User: The target is chloroplastic 30S ribosomal protein 3 from flowering plants (Mesangiospermae). The site spans a helix, strands near the N terminus and the C-terminal tail, and the binder is a nanobody.

Target sequence: MLVLKFIWMEKNIGIALDQLVPGHGSIPLSPYYFWPRKDAWEELRAKLEEKEWISQKQMIILLNQATDIINLWQQGGGSLSA

Starting nanobody: DVQLVESGGGLVQAGGSLRLSCAASGFTVSSSIMYWGRQAPGKGREWVSGIFPAGDATAYASSVKGRFTISRDNAKNTLYLQMNNLKPEDTALYYCAKLEIIDGDGVIYITNTYWGQGTQVTVSS

Co-folded model of the target and the binder:
Amino acid sequence: MLVLKFIWMEKNIGIALDQLVPGHGSIPLSPYYFWPRKDAWEELRAKLEEKEWISQKQMIILLNQATDIINLWQQGGGSLSA
Amino acid sequence: DVQLVESGGGLVQAGGSLRLSCAASGFTVSSSIMYWGRQAPGKGREWVSGIFPAGDATAYASSVKGRFTISRDNAKNTLYLQMNNLKPEDTALYYCAKLEIIDGDGVIYITNTYWGQGTQVTVSS
Repeated sequence: MLVLKFIWMEKNIGIALDQLVPGHGSIPLSPYYFWPRKDAWEELRAKLEEKEWISQKQMIILLNQATDIINLWQQGGGSLSA
Repeated sequence: DVQLVESGGGLVQAGGSLRLSCAASGFTVSSSIMYWGRQAPGKGREWVSGIFPAGDATAYASSVKGRFTISRDNAKNTLYLQMNNLKPEDTALYYCAKLEIIDGDGVIYITNTYWGQGTQVTVSS
């Protein structure tokens, strides 16, 4: 199962792609990309396109989740305990 | 089973007010990251306002800040959006959303996003 993980910081949000293996933890599929220091959304998009086995539908779902999380982080002030 | 049912939409004149409700079942609103979005005809989805678990942390899009207020009633397991000074450009289908997350060692995973069917808000000039 493909999932996004993130690190919620005051001035940046880090976003990375993992594969969850039920009962066995996670396998990293990307490094962390940091918003707004860099365009983490575009970096994630490019990483998803590199992986030919990821469907277009799945890529759209993940990128929409990334957009929503960046908005929540940015407008919420970036100080949530996570 | 996670369910989100929005209500409270309708037709209102510019300058008016509406309060939207999102009745939640299958999870606890007070422990969830939740938000309101909207979609106007011919436009993409727009994030409107969010509320975080624990504490009073809320967030608003710049286009609604000062006019809209997100809140929740934990006893009723219900999310609200109070919309004041409504404008014709606020016309849209409004929906609530819930993020399903797993928190481990300061890292948060999004495992799913749940959406309601939405409630229509129409603001006439």

How do they meet?

Model: All structures and binding effects here are computed predictions, not laboratory measurements. Numbering runs sequentially along each chain, without an antibody scheme. The binder's CDR3 pairs backbone to backbone with the target strand at Leu4 and Phe6. CDR1, CDR2 and framework Trp47 cover the target helix around Asp68, Leu72 and Gln75.

User: Binder Val107 in CDR3 rests against target Lys5. Evaluate how mutating valine 107 to glycine affects the starting design.

Model: The variant probably matches it, so the start remains the working design. Glycine only grazes target Lys5, Phe6 and Ile7, suggesting that the valine's packing contributes little.

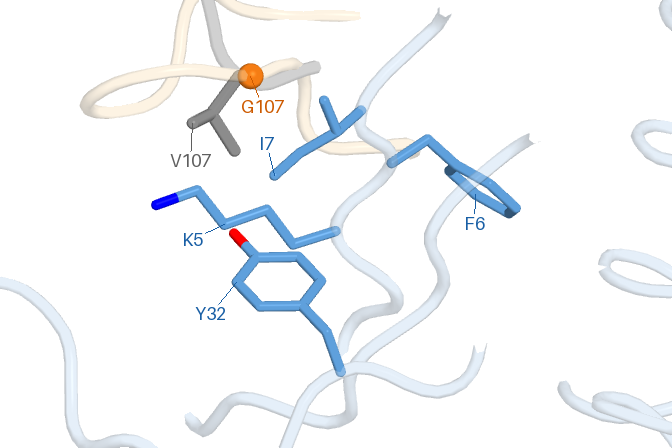
Valine 107 to glycine, with the old side chain gray, the new residue orange, and target Lys5, Phe6, Ile7 and Tyr32 blue. These views use one predicted model apiece and draw its polar contacts as dashes; only those that persist from model to model count as bonds in the text.

User: In CDR2, Phe52 contacts target Trp8, Leu72 and Leu80, while Thr58 skims target Gln75 and Gly76. Could phenylalanine 52 to tyrosine plus threonine 58 to isoleucine cost the binder some grip?

Model: Yes, the predicted grip loosens, and neither mutation is kept. The variant has no reliable placement, so contacts cannot show whether the added hydroxyl at 52 or the lost one at 58 matters.

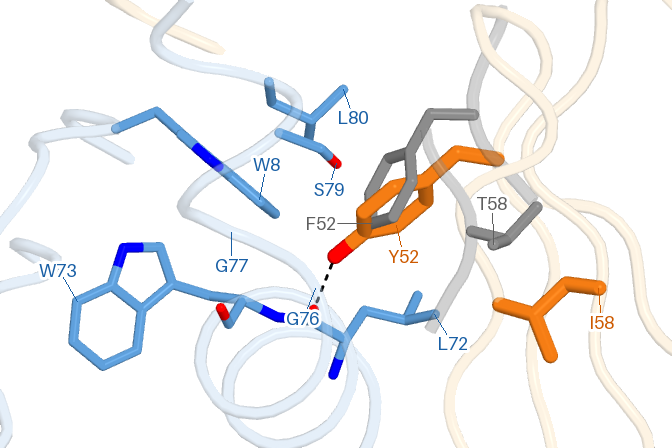
Phenylalanine 52 to tyrosine and threonine 58 to isoleucine, near target Trp8, Leu72, Gly76 and Leu80.

User: Tyr35 in CDR1 hydrogen-bonds to target Asp68 and lies against Leu72; Thr111 in CDR3 has no consistent partner. Is the binder improved by tyrosine 35 to tryptophan with threonine 111 to tyrosine?

Model: It appears not; predicted binding worsens, and both are dropped. The binding geometry becomes uncertain. Tryptophan may be unable to reproduce tyrosine's hydrogen bond, but either mutation could be responsible.

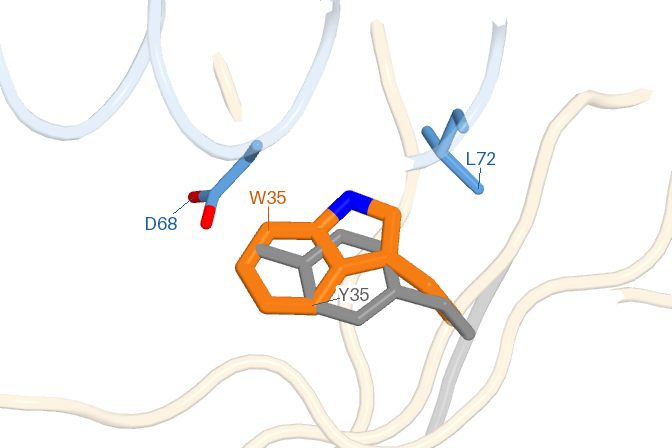
Tyrosine 35 to tryptophan, beside target Asp68 and Leu72.

User: Binder Ala59 in CDR2 touches target Gln75, and Val107 touches target Lys5. Claim: with alanine 59 to asparagine and valine 107 to isoleucine, the variant and the working design bind about equally. True or false?

Model: False; the variant is predicted to bind worse and is discarded. It cannot be positioned with confidence. Asparagine might crowd the helix, though its effect is not separated from the isoleucine's.

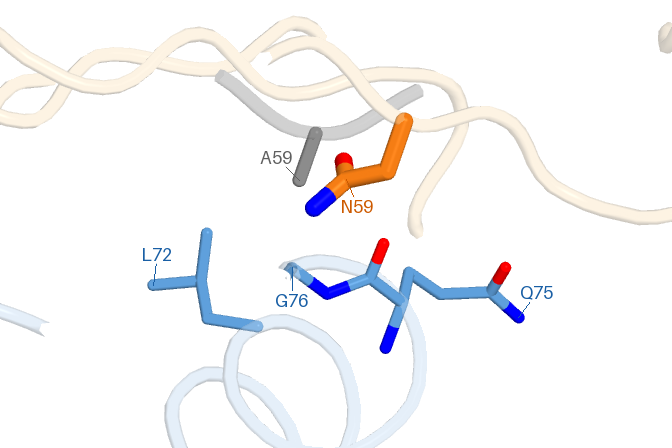
Alanine 59 to asparagine, near target Leu72, Gln75 and Gly76.

User: In CDR3, Ile108 lies against target Phe6 and shares a backbone hydrogen bond with it, while Thr111 lacks a steady contact. Is binding worse or better with isoleucine 108 to threonine and threonine 111 to leucine?

Model: Better, by prediction, and this becomes the working design. Thr108 keeps both interactions with target Phe6, and Leu111 just reaches target Leu20. These small contact changes do not clearly explain the gain.

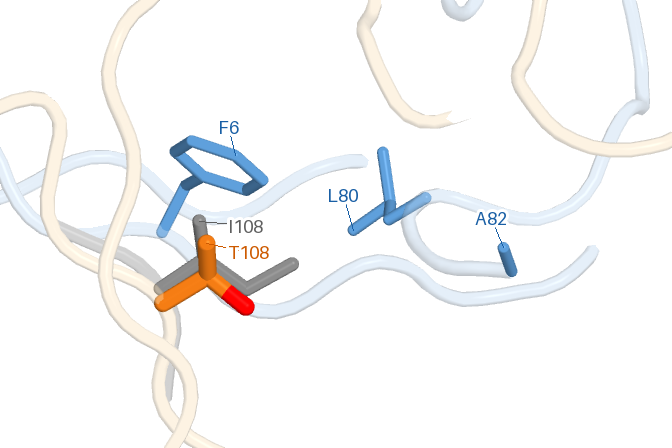
Isoleucine 108 to threonine, with target Phe6, Leu80 and Ala82.

User: Ile110 in CDR3 bonds to the backbone of target Leu4 and nestles among Phe6, Gln65 and Ile69. Evaluate isoleucine 110 to glutamine against the working design.

Model: It probably underperforms by a wide margin, so isoleucine stays. No dependable complex emerges. The likely cost is putting a polar amide into a largely hydrophobic spot between strand and helix.

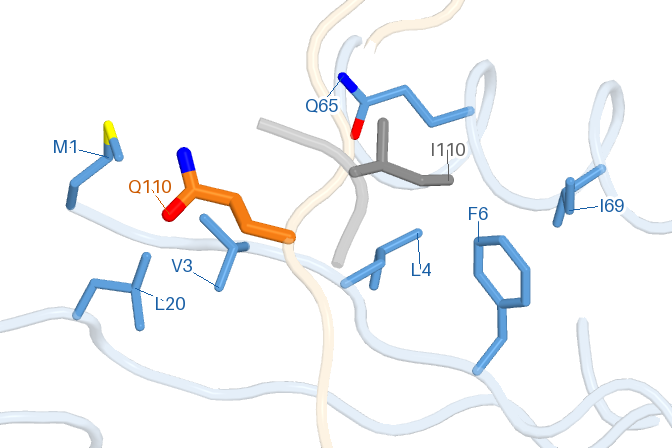
Isoleucine 110 to glutamine, laid onto the earlier design's pose among target Leu4, Phe6, Gln65 and Ile69.

User: Pro53 in CDR2 touches target Leu80. Tyr109 in CDR3 lies over target Val3, Lys5 and Asp18, hydrogen-bonding to Asp18 and Ser26. Could proline 53 to leucine and tyrosine 109 to lysine weaken the grip?

Model: Yes, the modelled grip loosens sharply, and the pair is dropped. The new contacts are too uncertain to describe. Losing proline's rigidity could hurt, as could replacing an aromatic ring with a positive charge near target Lys5.

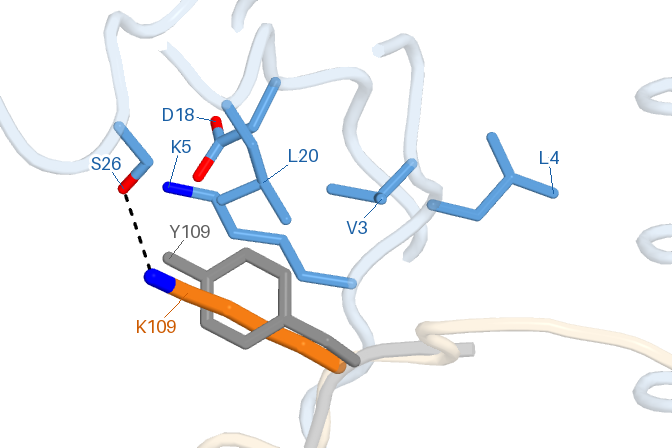
Tyrosine 109 to lysine, near target Val3, Lys5, Asp18 and Ser26.

User: Ile33 in CDR1 meets target Leu72 and Leu80. Is the binder improved by isoleucine 33 to methionine?

Model: It appears not; computed binding worsens, so Ile33 remains. The variant has no trustworthy pose. Both residues are hydrophobic, so perhaps the compact, branched shape suits these leucines better than a long, flexible one.

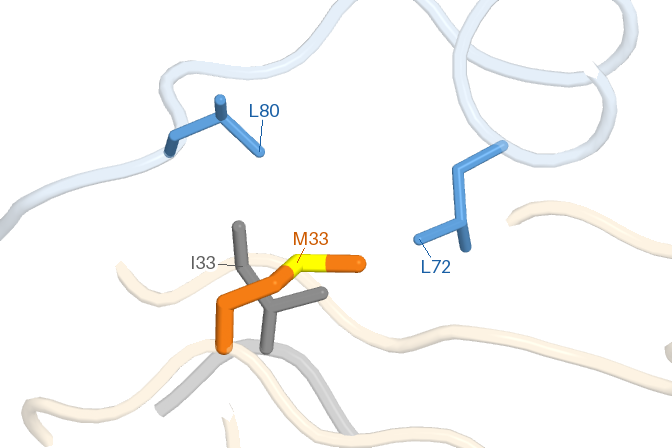
Isoleucine 33 to methionine, beside target Leu72 and Leu80.

User: Binder Ala54 in CDR2 makes no lasting contact, and Thr108 pairs with target Phe6. Claim: alanine 54 to glycine with threonine 108 to tyrosine leaves binding about equal. True or false?

Model: False; the variant is predicted to bind far better and becomes the working design. Tyr108 keeps the Phe6 interactions and also reaches target Leu80, while Gly54 brushes target Ala82. Binder Tyr109 loses its hydrogen bonds to target Asp18 and Ser26, so those look dispensable. The new ring may bridge strand and tail, although glycine could share the credit.

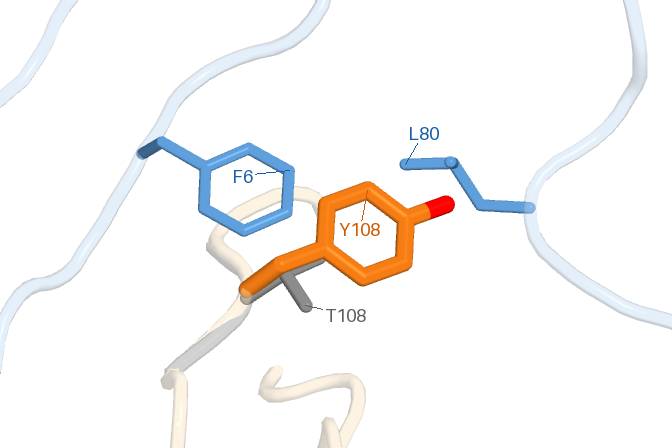
Threonine 108 to tyrosine, with target Phe6 and Leu80.

User: Starting from those contacts with target Ala82, Phe6 and Leu80, is binding worse or better with glycine 54 to valine and tyrosine 108 to glutamate?

Model: Much worse in the prediction, so neither is adopted. Val54 meets target Ser79, Glu108 still touches target Phe6 and Leu80, and Tyr109 regains target Asp18. However, binder Pro53 loses the tail from Leu80 to Ala82. Valine may displace that tail, and a charge probably suits the hydrophobic neighbours of 108 poorly.

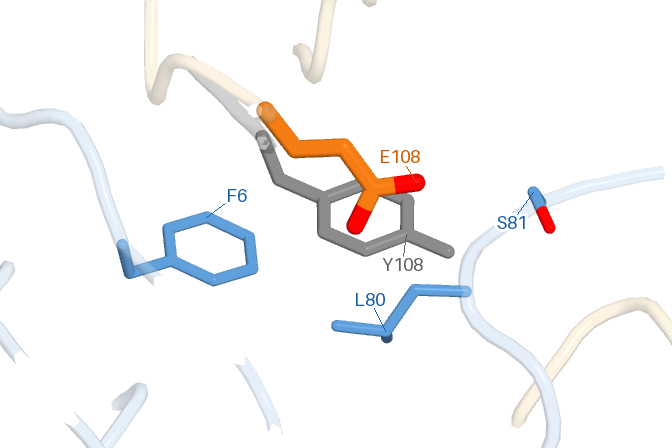
Tyrosine 108 to glutamate, near target Phe6, Leu80 and Ser81.

User: Binder Val107 leans on target Lys5, and Tyr108 spans target Phe6 and Leu80. Evaluate valine 107 to glycine together with tyrosine 108 to threonine.

Model: This probably underperforms the working design, which stands. Gly107 scarcely reaches Lys5, and Thr108 holds Phe6 but not Leu80, although binder Tyr109 picks up target Asp18 and Leu20. Since Gly107 looks neutral in the starting design, the missing ring is the likelier cause.

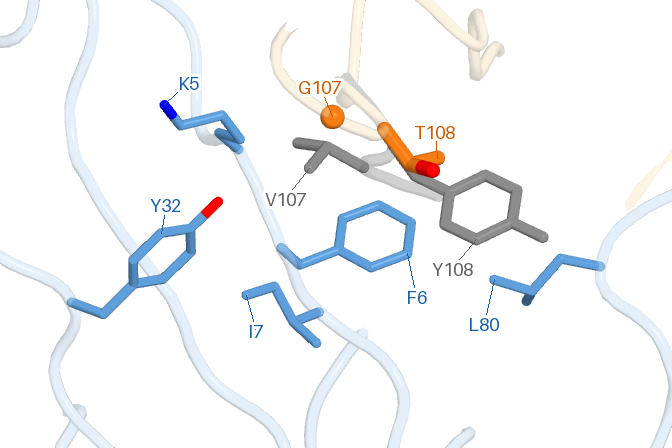
Tyrosine 108 to threonine and valine 107 to glycine, with target Lys5, Phe6, Ile7 and Leu80.

User: Binder Gly54 only brushes target Ala82. Could glycine 54 to tryptophan cost some grip?

Model: Yes, the grip is expected to loosen greatly, so glycine stays. Tryptophan makes only glancing contact with target Leu80. Binder Pro53 loses target Leu80 and Ser81, and binder Phe52 loses target Gly78. This single mutation suggests that bulk at 54 pushes the tail away from CDR2, consistent with the valine variant.

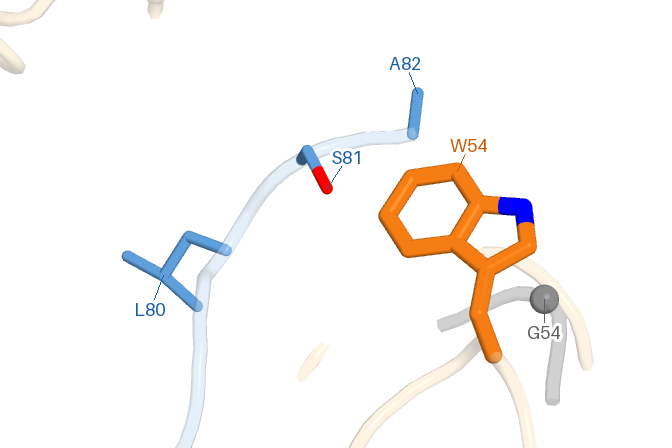
Glycine 54 to tryptophan, beside target Leu80, Ser81 and Ala82.

User: Binder Phe52 now contacts target Trp8, Leu72, Gly76, Gly78 and Leu80. Is the binder improved by phenylalanine 52 to alanine?

Model: It appears so; predicted binding improves, making this the working design. Ala52 keeps only Leu72, and the surroundings rearrange. Binder Ile33 moves from target Leu72 to Ile69, and binder Trp47 gains contact with target Thr67 and a hydrogen bond to Asp68. Binder Tyr35 gives up its own bond to Asp68, and framework Arg45 stops packing against target Asn64. Removing the ring may let the helix seat differently, so a residue with many contacts can still be worth shrinking.

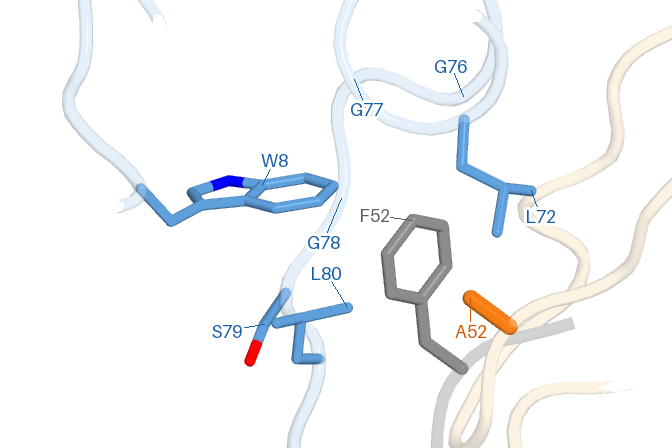
Phenylalanine 52 to alanine, among target Trp8, Leu72, Gly76, Gly78 and Leu80.

User: Binder Ala59 sits against target Asn71, Leu72 and Gln75, and Tyr108 against target Phe6 and Leu80. Claim: alanine 59 to leucine plus tyrosine 108 to isoleucine binds about as well as the working design. True or false?

Model: False; computed binding is far worse, and both are rejected. No convincing arrangement is found. Crowding at the helix and loss of the aromatic bridge would each fit earlier variants, but their shares are unknown.

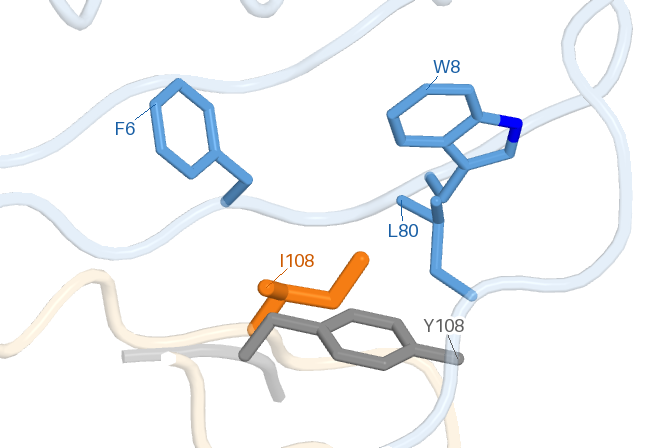
Tyrosine 108 to isoleucine, near target Phe6, Trp8 and Leu80.

User: Ser31 in CDR1 has no regular partner, and Asn112 in CDR3 grazes target Gln65. Is binding worse or better with serine 31 to aspartate and asparagine 112 to glycine?

Model: Neither; it is predicted to be about unchanged, and the working design stays. Asp31 finds no steady partner either, and Gly112 still grazes Gln65. Both positions seem peripheral.

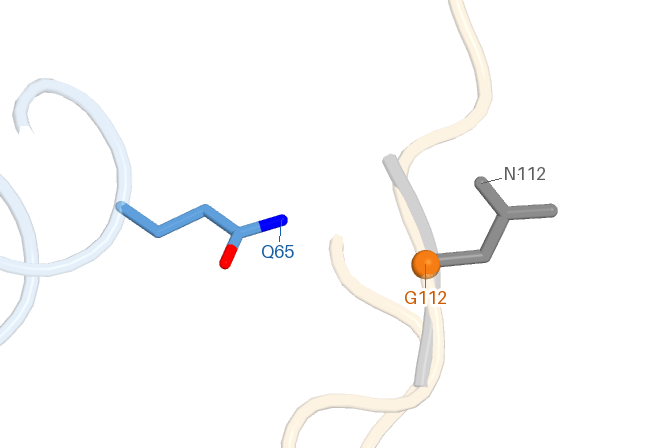
Asparagine 112 to glycine, beside target Gln65.

User: Gly50 in CDR2 lightly touches target Asp68 and Leu72. Binder Ile110 pairs with target Leu4 and contacts Phe6 and Gln65. Evaluate glycine 50 to valine with isoleucine 110 to tyrosine.

Model: It probably falls far below the working design and is set aside. Its position on the target is unresolved. Both mutations add bulk where space may be tight, and either could disrupt the fit.

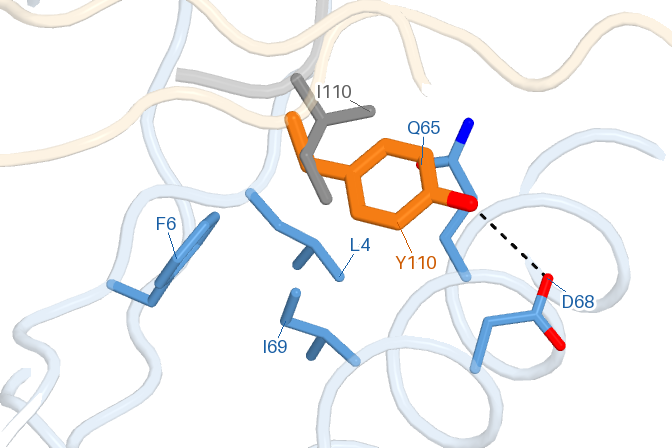
Isoleucine 110 to tyrosine, among target Leu4, Phe6, Gln65 and Ile69.

User: In CDR3, Leu99 rests on target Ile69, and Gly106 skims target Phe6 and Ile7. Could leucine 99 to phenylalanine and glycine 106 to aspartate reduce the grip?

Model: Yes, the predicted grip loosens markedly, so neither is kept. Phe99 contacts target Gln65, Asp68 and Ile69, while Asp106 hardly reaches target Ile7. Binder Tyr35 and Arg45 hydrogen-bond to target Asp68 and Asn64 respectively, but binder Ile33 and Trp47 lose the contacts gained with Ala52. The larger ring may undo that seating, though aspartate could also strain the loop.

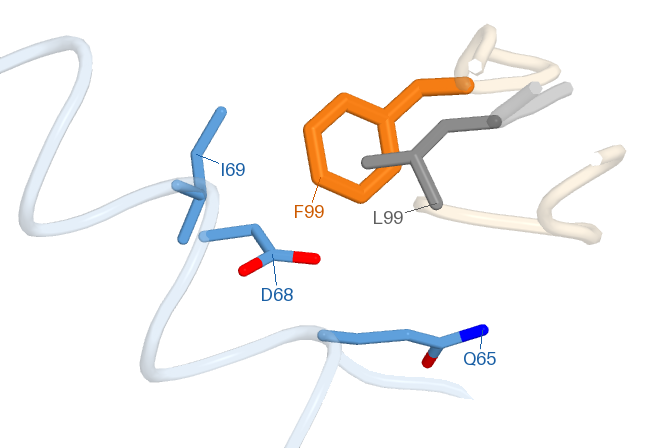
Leucine 99 to phenylalanine, with target Gln65, Asp68 and Ile69.

User: Ile51 in CDR2 just reaches target Leu72, and binder Leu99 still rests on target Ile69. Is binding worse or better with isoleucine 51 to leucine and leucine 99 to threonine?

Model: Far worse, as modelled, and the pair is dropped. Leu51 keeps the faint contact, but Thr99 has no stable one. Binder Val107 and framework Trp115 also lose target Ile7 and Ile61 respectively. Threonine is plausibly too short and polar for Ile69, although the mutation at 51 may contribute.

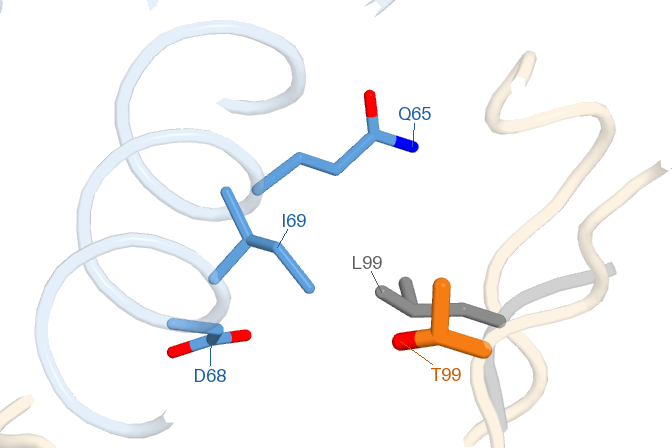
Leucine 99 to threonine, near target Gln65, Asp68 and Ile69.

User: Which design comes out best overall?

Model: The one carrying phenylalanine 52 to alanine, alanine 54 to glycine, isoleucine 108 to tyrosine and threonine 111 to leucine. It is predicted to bind far better than the start, with a confidently modelled interface.

Final sequence: DVQLVESGGGLVQAGGSLRLSCAASGFTVSSSIMYWGRQAPGKGREWVSGIAPGGDATAYASSVKGRFTISRDNAKNTLYLQMNNLKPEDTALYYCAKLEIIDGDGVYYILNTYWGQGTQVTVSS

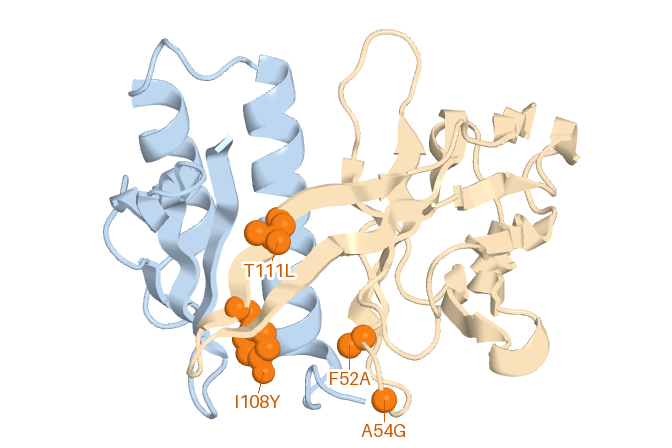
The whole final complex, with the target pale blue, the binder pale orange and side chains that differ from the start as orange spheres.

User: What does this target want from a binder?

Model: Along the strand, the predictions favor a CDR3 whose backbone at 108 and 110 pairs with target Phe6 and Leu4. Isoleucine suits 110, and tyrosine at 108 appears to link target Phe6 with Leu80. Along the helix, they favor branched hydrophobic side chains at binder 33 and probably 99, both against target Ile69, with binder Tyr35 and Trp47 around target Asp68. In CDR2 they favor small residues: alanine at 52 and glycine at 54.

They disfavor polar glutamine at binder 110, flexible methionine at 33 and bulk at 54. Paired mutations also argue, less firmly, against enlarging 50 or 59 and against charges at 108 or 109. Binder positions 31, 107 and 112 seem to allow some variation.